Interviewer: What surface does the binder cover on this target, a PIN domain-containing protein from Bifidobacterium?

Designer: A stretch of helices and loops, with a hydrophobic patch bordered by charged side chains. No binder here has been made or tested, so structures and outcomes alike are predictions.

Interviewer: The target sequence is MFKLFLDTNVLLDAVGLQREGHASARRLLLVDPRKATLGISAGSLKDFYFIAGRAKAGIGQCGGLDDAERRRWIGVFMDLASVLPDDEHTASAALESNEPDYEDGTKRAAAEIWEADWIITRDSSRHAFERSMIPTTTAARIIQRL

The starting minibinder, our first template, is SILEQQLAVLEKIAEVYAKIAATVKKLKELGGALLANEDVDPDDLDKAYDRSTPEQKATVEELIALEREANKLFIELIKLVRQAYALAAAQ

Structure prediction before any mutation:
């Protein structure tokens, strides 16, 4: 049984109908819990609430999601996944981390403390999480291994 | 029986999945028609909405409604799929 840490972009992809990774993200959320356990940082839920409310994020077809819609999705994510701490421990780890982006560092720390088998994120020129001991892959690729 | 419950849940899953597919198809057709008629920035549709004709405003409102319906149906699908997994584990 795999422990799969979901980056914030996977959550956004699952909700945003026009996003490139939408179909794969949704299929991953439907995974059999006997095959994989999902983990999501509490920080990613906070980021989701903020980002999904903005029209420029491309989550809603005609603007950002309203407060009720965002809360509904957060409830769904909390039901589907283990919610991982975003606290002093992850902040300290991020400050001492070789991860270039501070916010990525806090999420990487959450994944490492939880002992994820994979970090699930999109391919990016940023090369986020590549210095982690935990391998990184996409939703589209990990679905093939489940 | 557990088998009868599994069959009922699978039938409901198929119904909801078909509704999602139909709703998303309508949403993509309507959104494509809107973009084909005008160069509209999808990230700034509120500003375009204010300048729009009554017909264009009705189209934007229908897009929002279809998006909300597709998302509500997917949330329902999640619950049904997890019920199916729970029933399978009880076997």

How do they meet?

Designer: Mostly through the binder's fourth helix. Its F74, I75, I78 and V81 cover target L30, W73, V76 and L80, and its Y85 lies against target residues 30 to 33. Other binder residues gather around target Q61 and C62.

Interviewer: What does L to V at binder position 27 do?

Designer: It is predicted to be harmless. The shorter side chain trades target Q61 for L17, while binder L63 picks up Q61, perhaps compensating. The template stays.

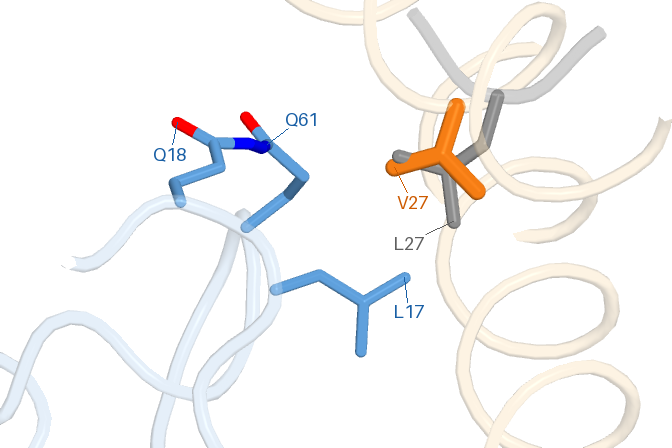
L to V at position 27 near target L17, Q18 and Q61, with the old side chain gray, the new orange and target residues blue. Here and below, any dashes link polar atoms that lie close in one sampled model; the text goes by what most predictions agree on, which may be fewer bonds.

Interviewer: And L to I at position 27?

Designer: The predicted effect is neutral again. Isoleucine only grazes target L17 and Q61, so leucine's packing on Q61 seems dispensable.

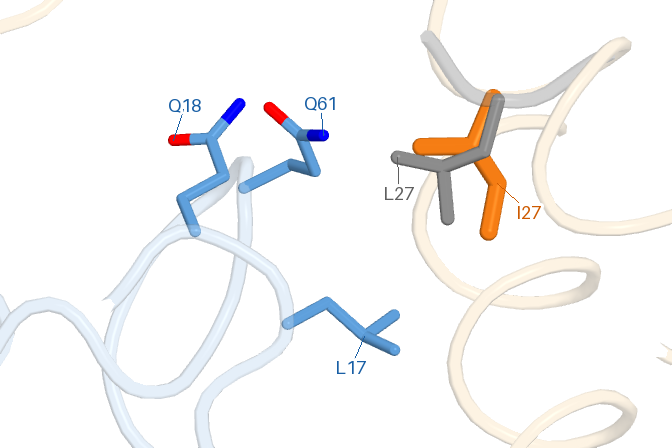
L to I at position 27, with target L17, Q18 and Q61.

Interviewer: How about D to L at position 46 with E to T at position 67?

Designer: No real change in affinity is expected. Binder E67 loses its packing on target G60 and Q61 and its hydrogen bond to the Q61 backbone. Threonine rests on target L17 instead, and the new leucine meets C62, which may offset that.

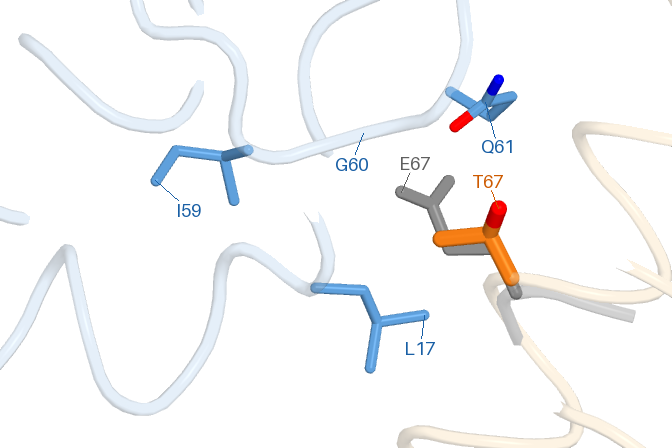
E to T at position 67, with target L17, I59, G60 and Q61.

Interviewer: D to N at position 43?

Designer: That is predicted to be harmless. Aspartate lies against target K56 and neutral asparagine keeps no stable contact, suggesting that this pairing contributes little.

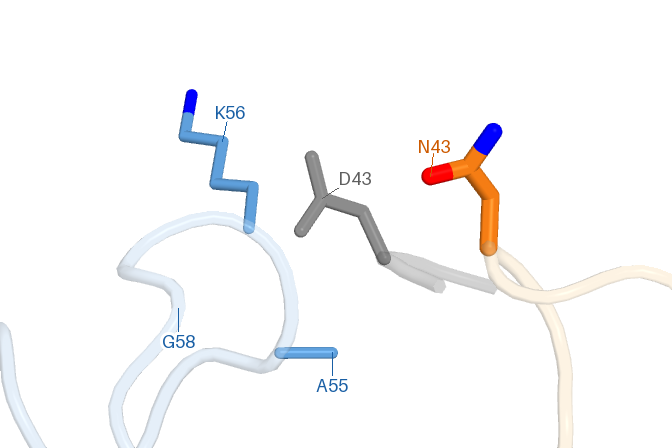
D to N at position 43, with target A55, K56 and G58.

Interviewer: What about T to I at position 23 and N to D at position 71?

Designer: Their predicted effect is neutral. Position 23 stays off the target. At 71, a hydrogen bond to target R26 becomes a salt bridge, but binder I75 loses target W73. The added charge brings no net gain in this mutant.

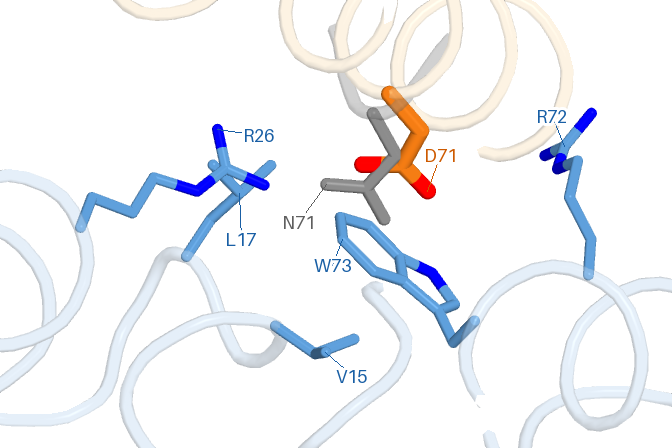
N to D at position 71, with target V15, L17, R26, R72 and W73.

Interviewer: L to Q at position 27, plus A to L at position 89?

Designer: Affinity is expected to hold steady. Glutamine leaves target Q61 to hydrogen-bond with Q18, and the larger leucine reaches target R34. The binder shifts, moving its V60, L63 and I64 from target C62 to I59, apparently an even trade of hydrophobic partners.

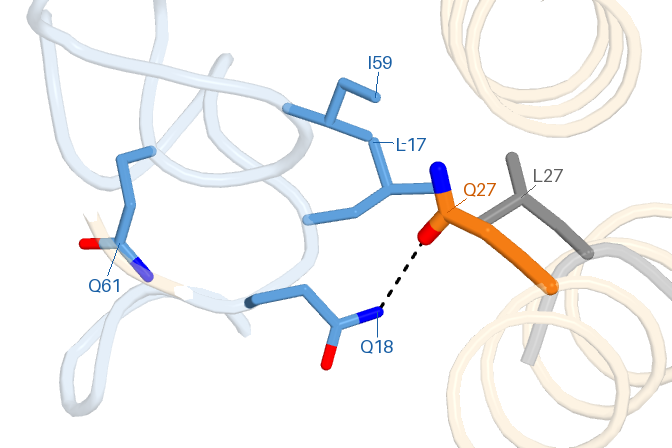
L to Q at position 27, with target L17, Q18, I59 and Q61.

Interviewer: P to D at position 42?

Designer: The predicted effect is negligible. Proline just brushes target Q61, whereas aspartate accepts a hydrogen bond from the target's A55 backbone. That bond may only repay the cost of shedding water.

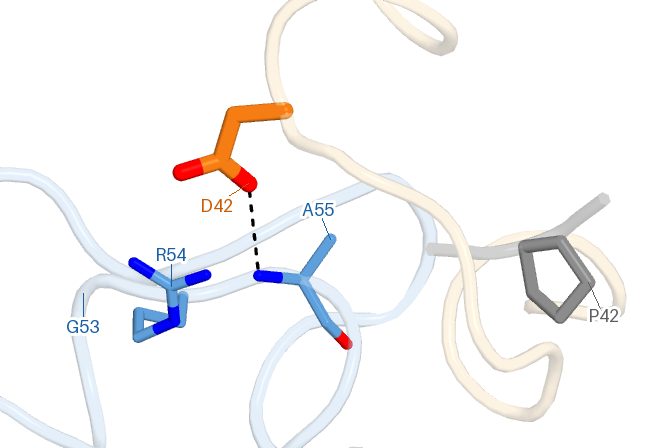
P to D at position 42, with the old binder overlaid on the new pose beside target G53, R54 and A55.

Interviewer: Take I to Y at position 64, E to V at position 67 and F to L at position 74.

Designer: This mutant is expected to reduce affinity. Tyrosine keeps target C62, but valine cannot hydrogen-bond to Q61 as glutamate does. Leucine retains target R26 and W73 while losing L30. The binder moves, and its N71 switches its hydrogen bond from target R26 to W73. No single replacement can be blamed, and the template stands.

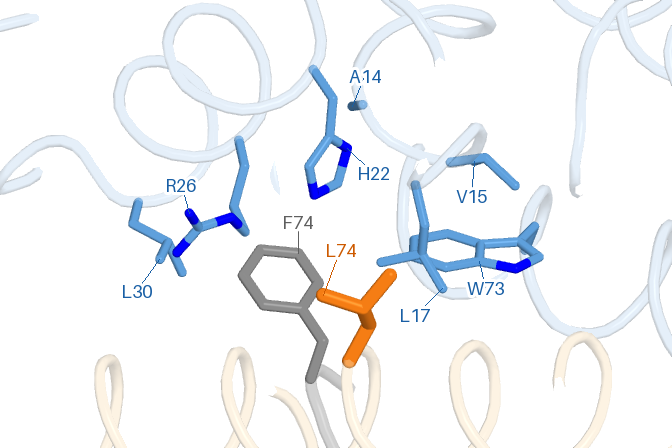
F to L at position 74, with target A14, V15, L17, H22, R26, L30 and W73.

Interviewer: F to W at position 74, alone?

Designer: It is predicted to be harmful. Phenylalanine spans target R26, L30 and W73, while tryptophan keeps only R26. New contacts from binder Y17 to target L17 and H22 do not rescue it. The larger ring probably fits this site poorly.

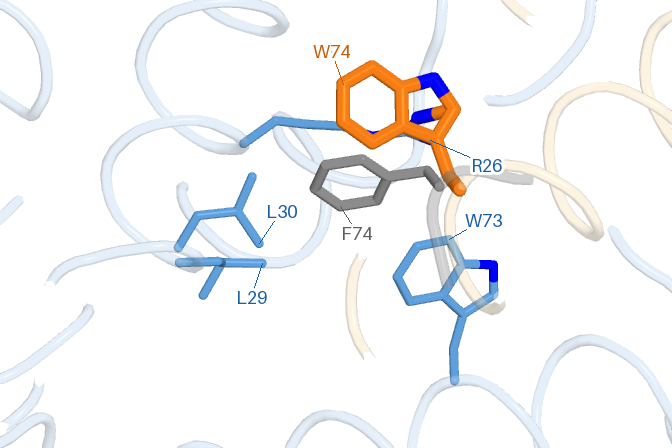
F to W at position 74, with target R26, L29, L30 and W73.

Interviewer: And F to W at position 74 alongside D to K at position 46 and I to A at position 75?

Designer: The predicted effect is strongly negative. In a shifted pose, tryptophan reaches all three of phenylalanine's partners and hydrogen-bonds to the target's A14 backbone. But alanine abandons target R72, W73 and V76, lysine finds no partner, and binder N71 loses target R26. Stripping isoleucine's hydrophobic cover plausibly adds to the damage.

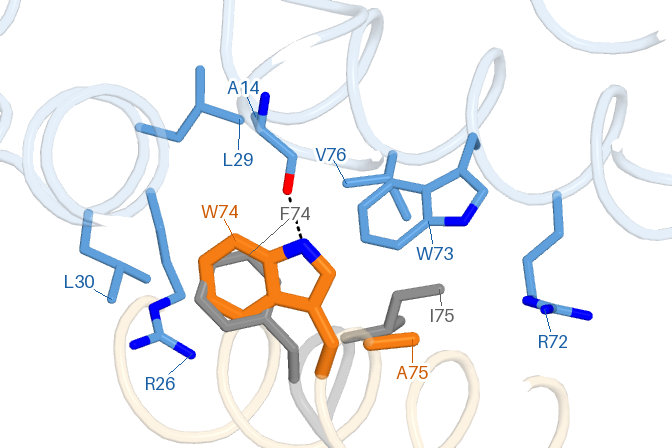
F to W at position 74 and I to A at position 75, with target A14, R26, L29, L30, R72, W73 and V76.

Interviewer: N to Q at position 71 with K to R at position 72?

Designer: Together they are predicted to be harmless. The longer glutamine exchanges target R26 and W73 for hydrogen bonds to the backbones of V15 and I59. Arginine avoids lysine's close approach to the like-charged target R72, though binder R68 loses its salt bridge with target D66.

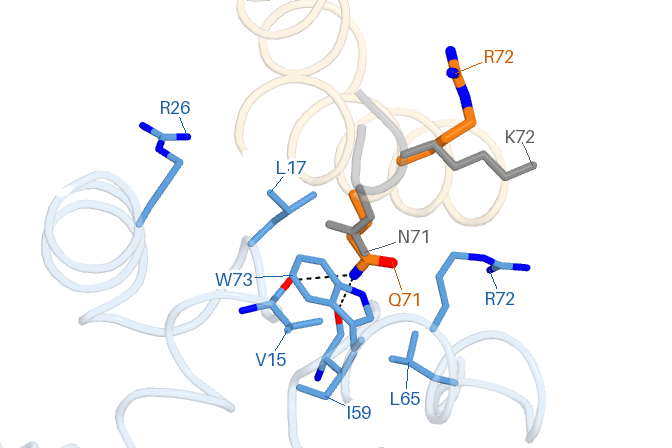
N to Q at position 71 and K to R at position 72, with target V15, L17, R26, I59, L65, R72 and W73.

Interviewer: What of D to L at position 46, L to Y at position 63 and Y to T at position 85?

Designer: The predicted effect is negative. Position 46 still skims target C62, and the new tyrosine swaps C62 for a hydrogen bond to Q18. Threonine keeps target P33 but gives up V31, D32 and the hydrogen bond to the L30 backbone. Losing that broad ring is a likely cause, though untested alone.

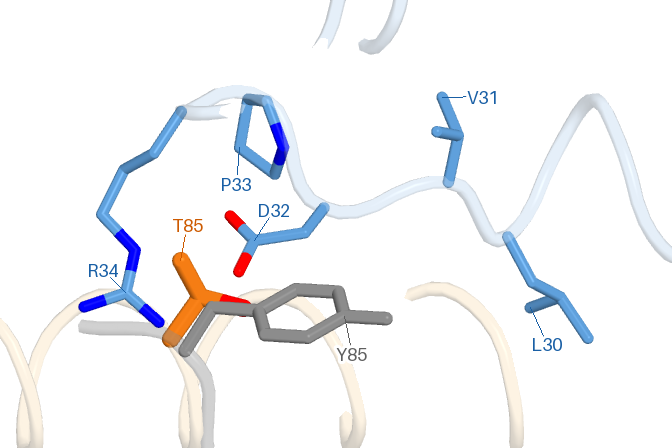
Y to T at position 85, with target L30, V31, D32, P33 and R34.

Interviewer: F to L at position 74, I to M at position 78 and Y to H at position 85?

Designer: They are expected to reduce affinity sharply. The binder shifts, and leucine holds only target W73. Methionine keeps target L30 but trades L80 for W73 and V76. Histidine loses target V31 and the L30 backbone bond. Shrinking both aromatic anchors may be what costs so much.

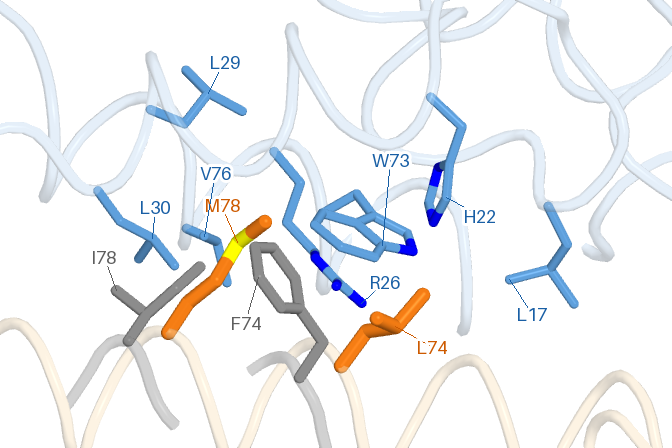
F to L at position 74 and I to M at position 78, with target L17, H22, R26, L29, L30, W73 and V76.

Interviewer: L to F at position 27, I to G at position 75 and V to L at position 81?

Designer: This mutant is predicted to be very harmful. No reliable binding arrangement emerges, so its contacts cannot be read. Glycine removes the side chain covering target R72, W73 and V76 and tends to weaken helices, but the other replacements may contribute. We still have the starting template.

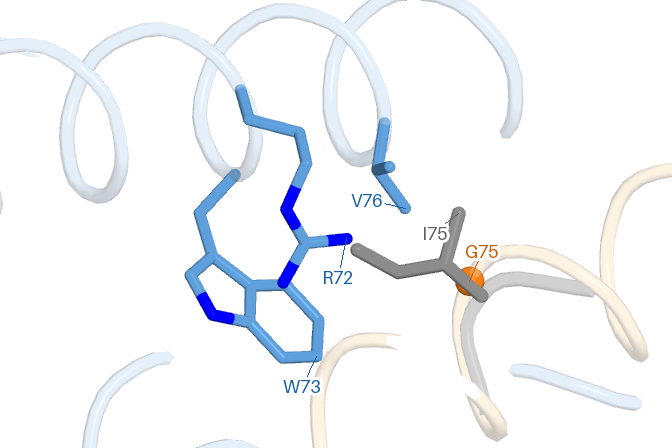
I to G at position 75, with target R72, W73 and V76.

Interviewer: Y to R at position 17 with L to I at position 45?

Designer: The pair is expected to enhance affinity and becomes the template. Arginine lightly touches target L30, where tyrosine has no lasting contact, and isoleucine sits on target C62 as leucine does. Such small differences do not explain the gain.

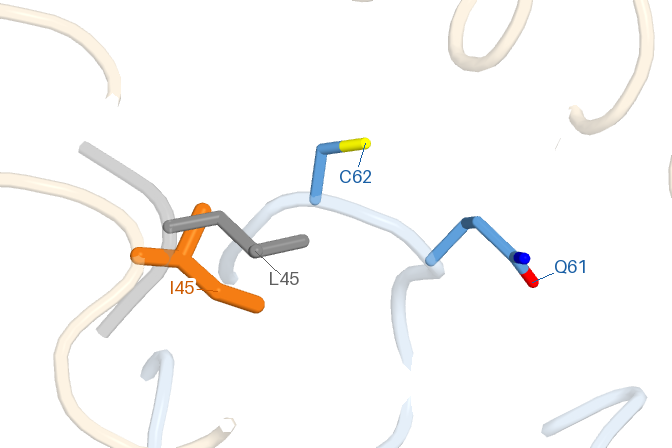
L to I at position 45, with target Q61 and C62.

Interviewer: L to E at position 87?

Designer: The predicted effect is positive, so it is carried forward. Neither residue contacts the target, yet the binder repositions. Its R17 hydrogen-bonds to target H22 while nearing the like-charged R26, and its E38 backbone bonds to target Q61. Binder L27 releases Q61, and V60 and I64 release target C62. The benefit seems indirect.

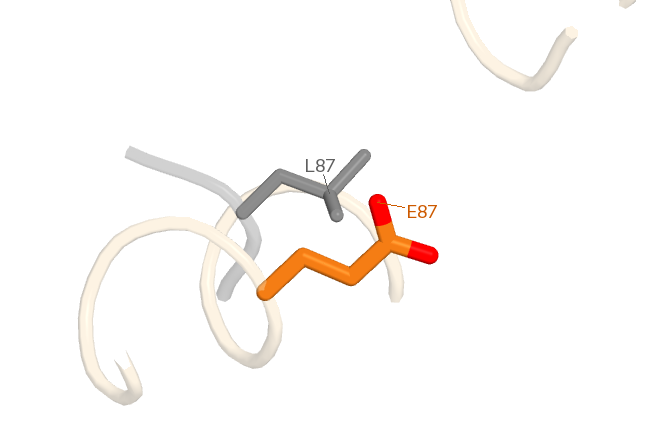
L to E at position 87, with no target residue close enough to draw.

Interviewer: R to A at position 17, A to L at position 36 and Y to W at position 85?

Designer: They are predicted to be harmless, leaving the template unchanged. Alanine drops both the bond to target H22 and the possible repulsion from R26. Position 36 still bonds to target Q61 through its backbone. Tryptophan lacks tyrosine's hydrogen bond but covers target residues 30 to 33, suggesting that a large ring can suffice.

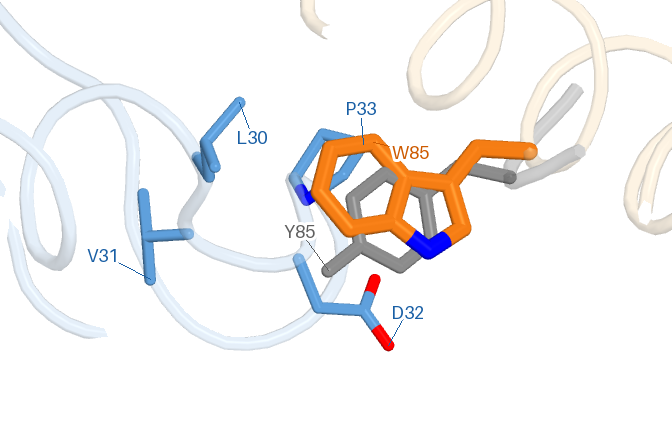
Y to W at position 85, with target L30, V31, D32 and P33.

Interviewer: I to L at position 78?

Designer: Little change in affinity is expected. Leucine keeps target L30 and L80 and adds L29, so either hydrophobic shape seems to fit. Isoleucine stays.

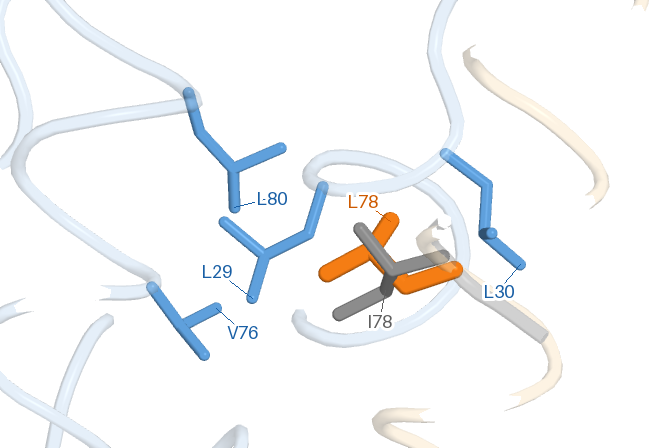
I to L at position 78, with target L29, L30, V76 and L80.

Interviewer: A to I at position 36, I to S at position 64 and R to Q at position 82?

Designer: This set is predicted to be helpful and is kept. Position 36 retains its backbone bond to target Q61. Serine gives up target A57 and only skims I59, while glutamine keeps target L80 but loses arginine's bond to the D79 backbone. Binder D46 loses its bond to the A57 backbone, and binder D50 gains a salt bridge with target K56. That bridge may help, but no replacement earns individual credit.

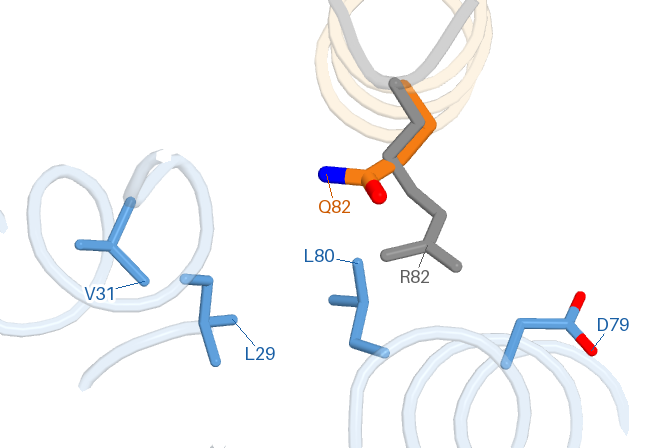
R to Q at position 82, with target L29, V31, D79 and L80.

Interviewer: Which design comes out best?

Designer: That mutant, with a confidently modelled interface and far better predicted binding than the start. It carries R17, I36, I45, S64, Q82 and E87: SILEQQLAVLEKIAEVRAKIAATVKKLKELGGALLINEDVDPDDIDKAYDRSTPEQKATVEELSALEREANKLFIELIKLVQQAYAEAAAQ

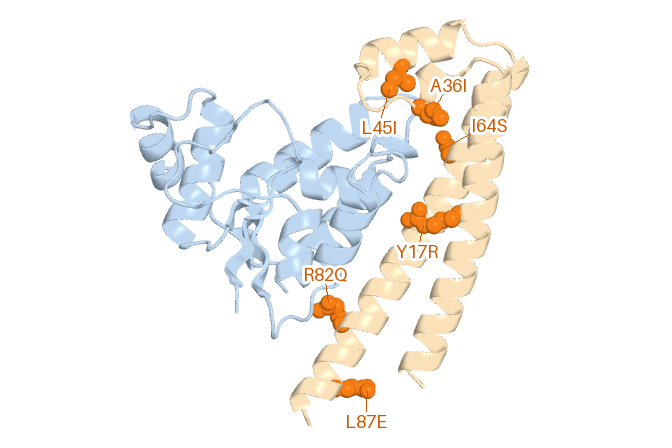
The final complex, with the target pale blue, the binder pale orange and changed side chains as orange spheres.

Interviewer: So what does this target want from a binder?

Designer: The predictions favor an intact hydrophobic face on the fourth helix. That means phenylalanine at 74 against target R26, L30 and W73, isoleucine at 75 over R72, W73 and V76, isoleucine or leucine at 78 on L80, and a large aromatic at 85 along residues 30 to 33. Polar partners border it in the best design: binder N71 with target R26, R68 with target E69, and D50 with target K56. Binder positions 27 and 71 tolerate some variety, and an extra contact alone need not help.

The predictions argue against tryptophan at 74. Leucine there, tiny residues at 75 and smaller side chains at 85 also look best avoided, though that evidence comes only from combined replacements.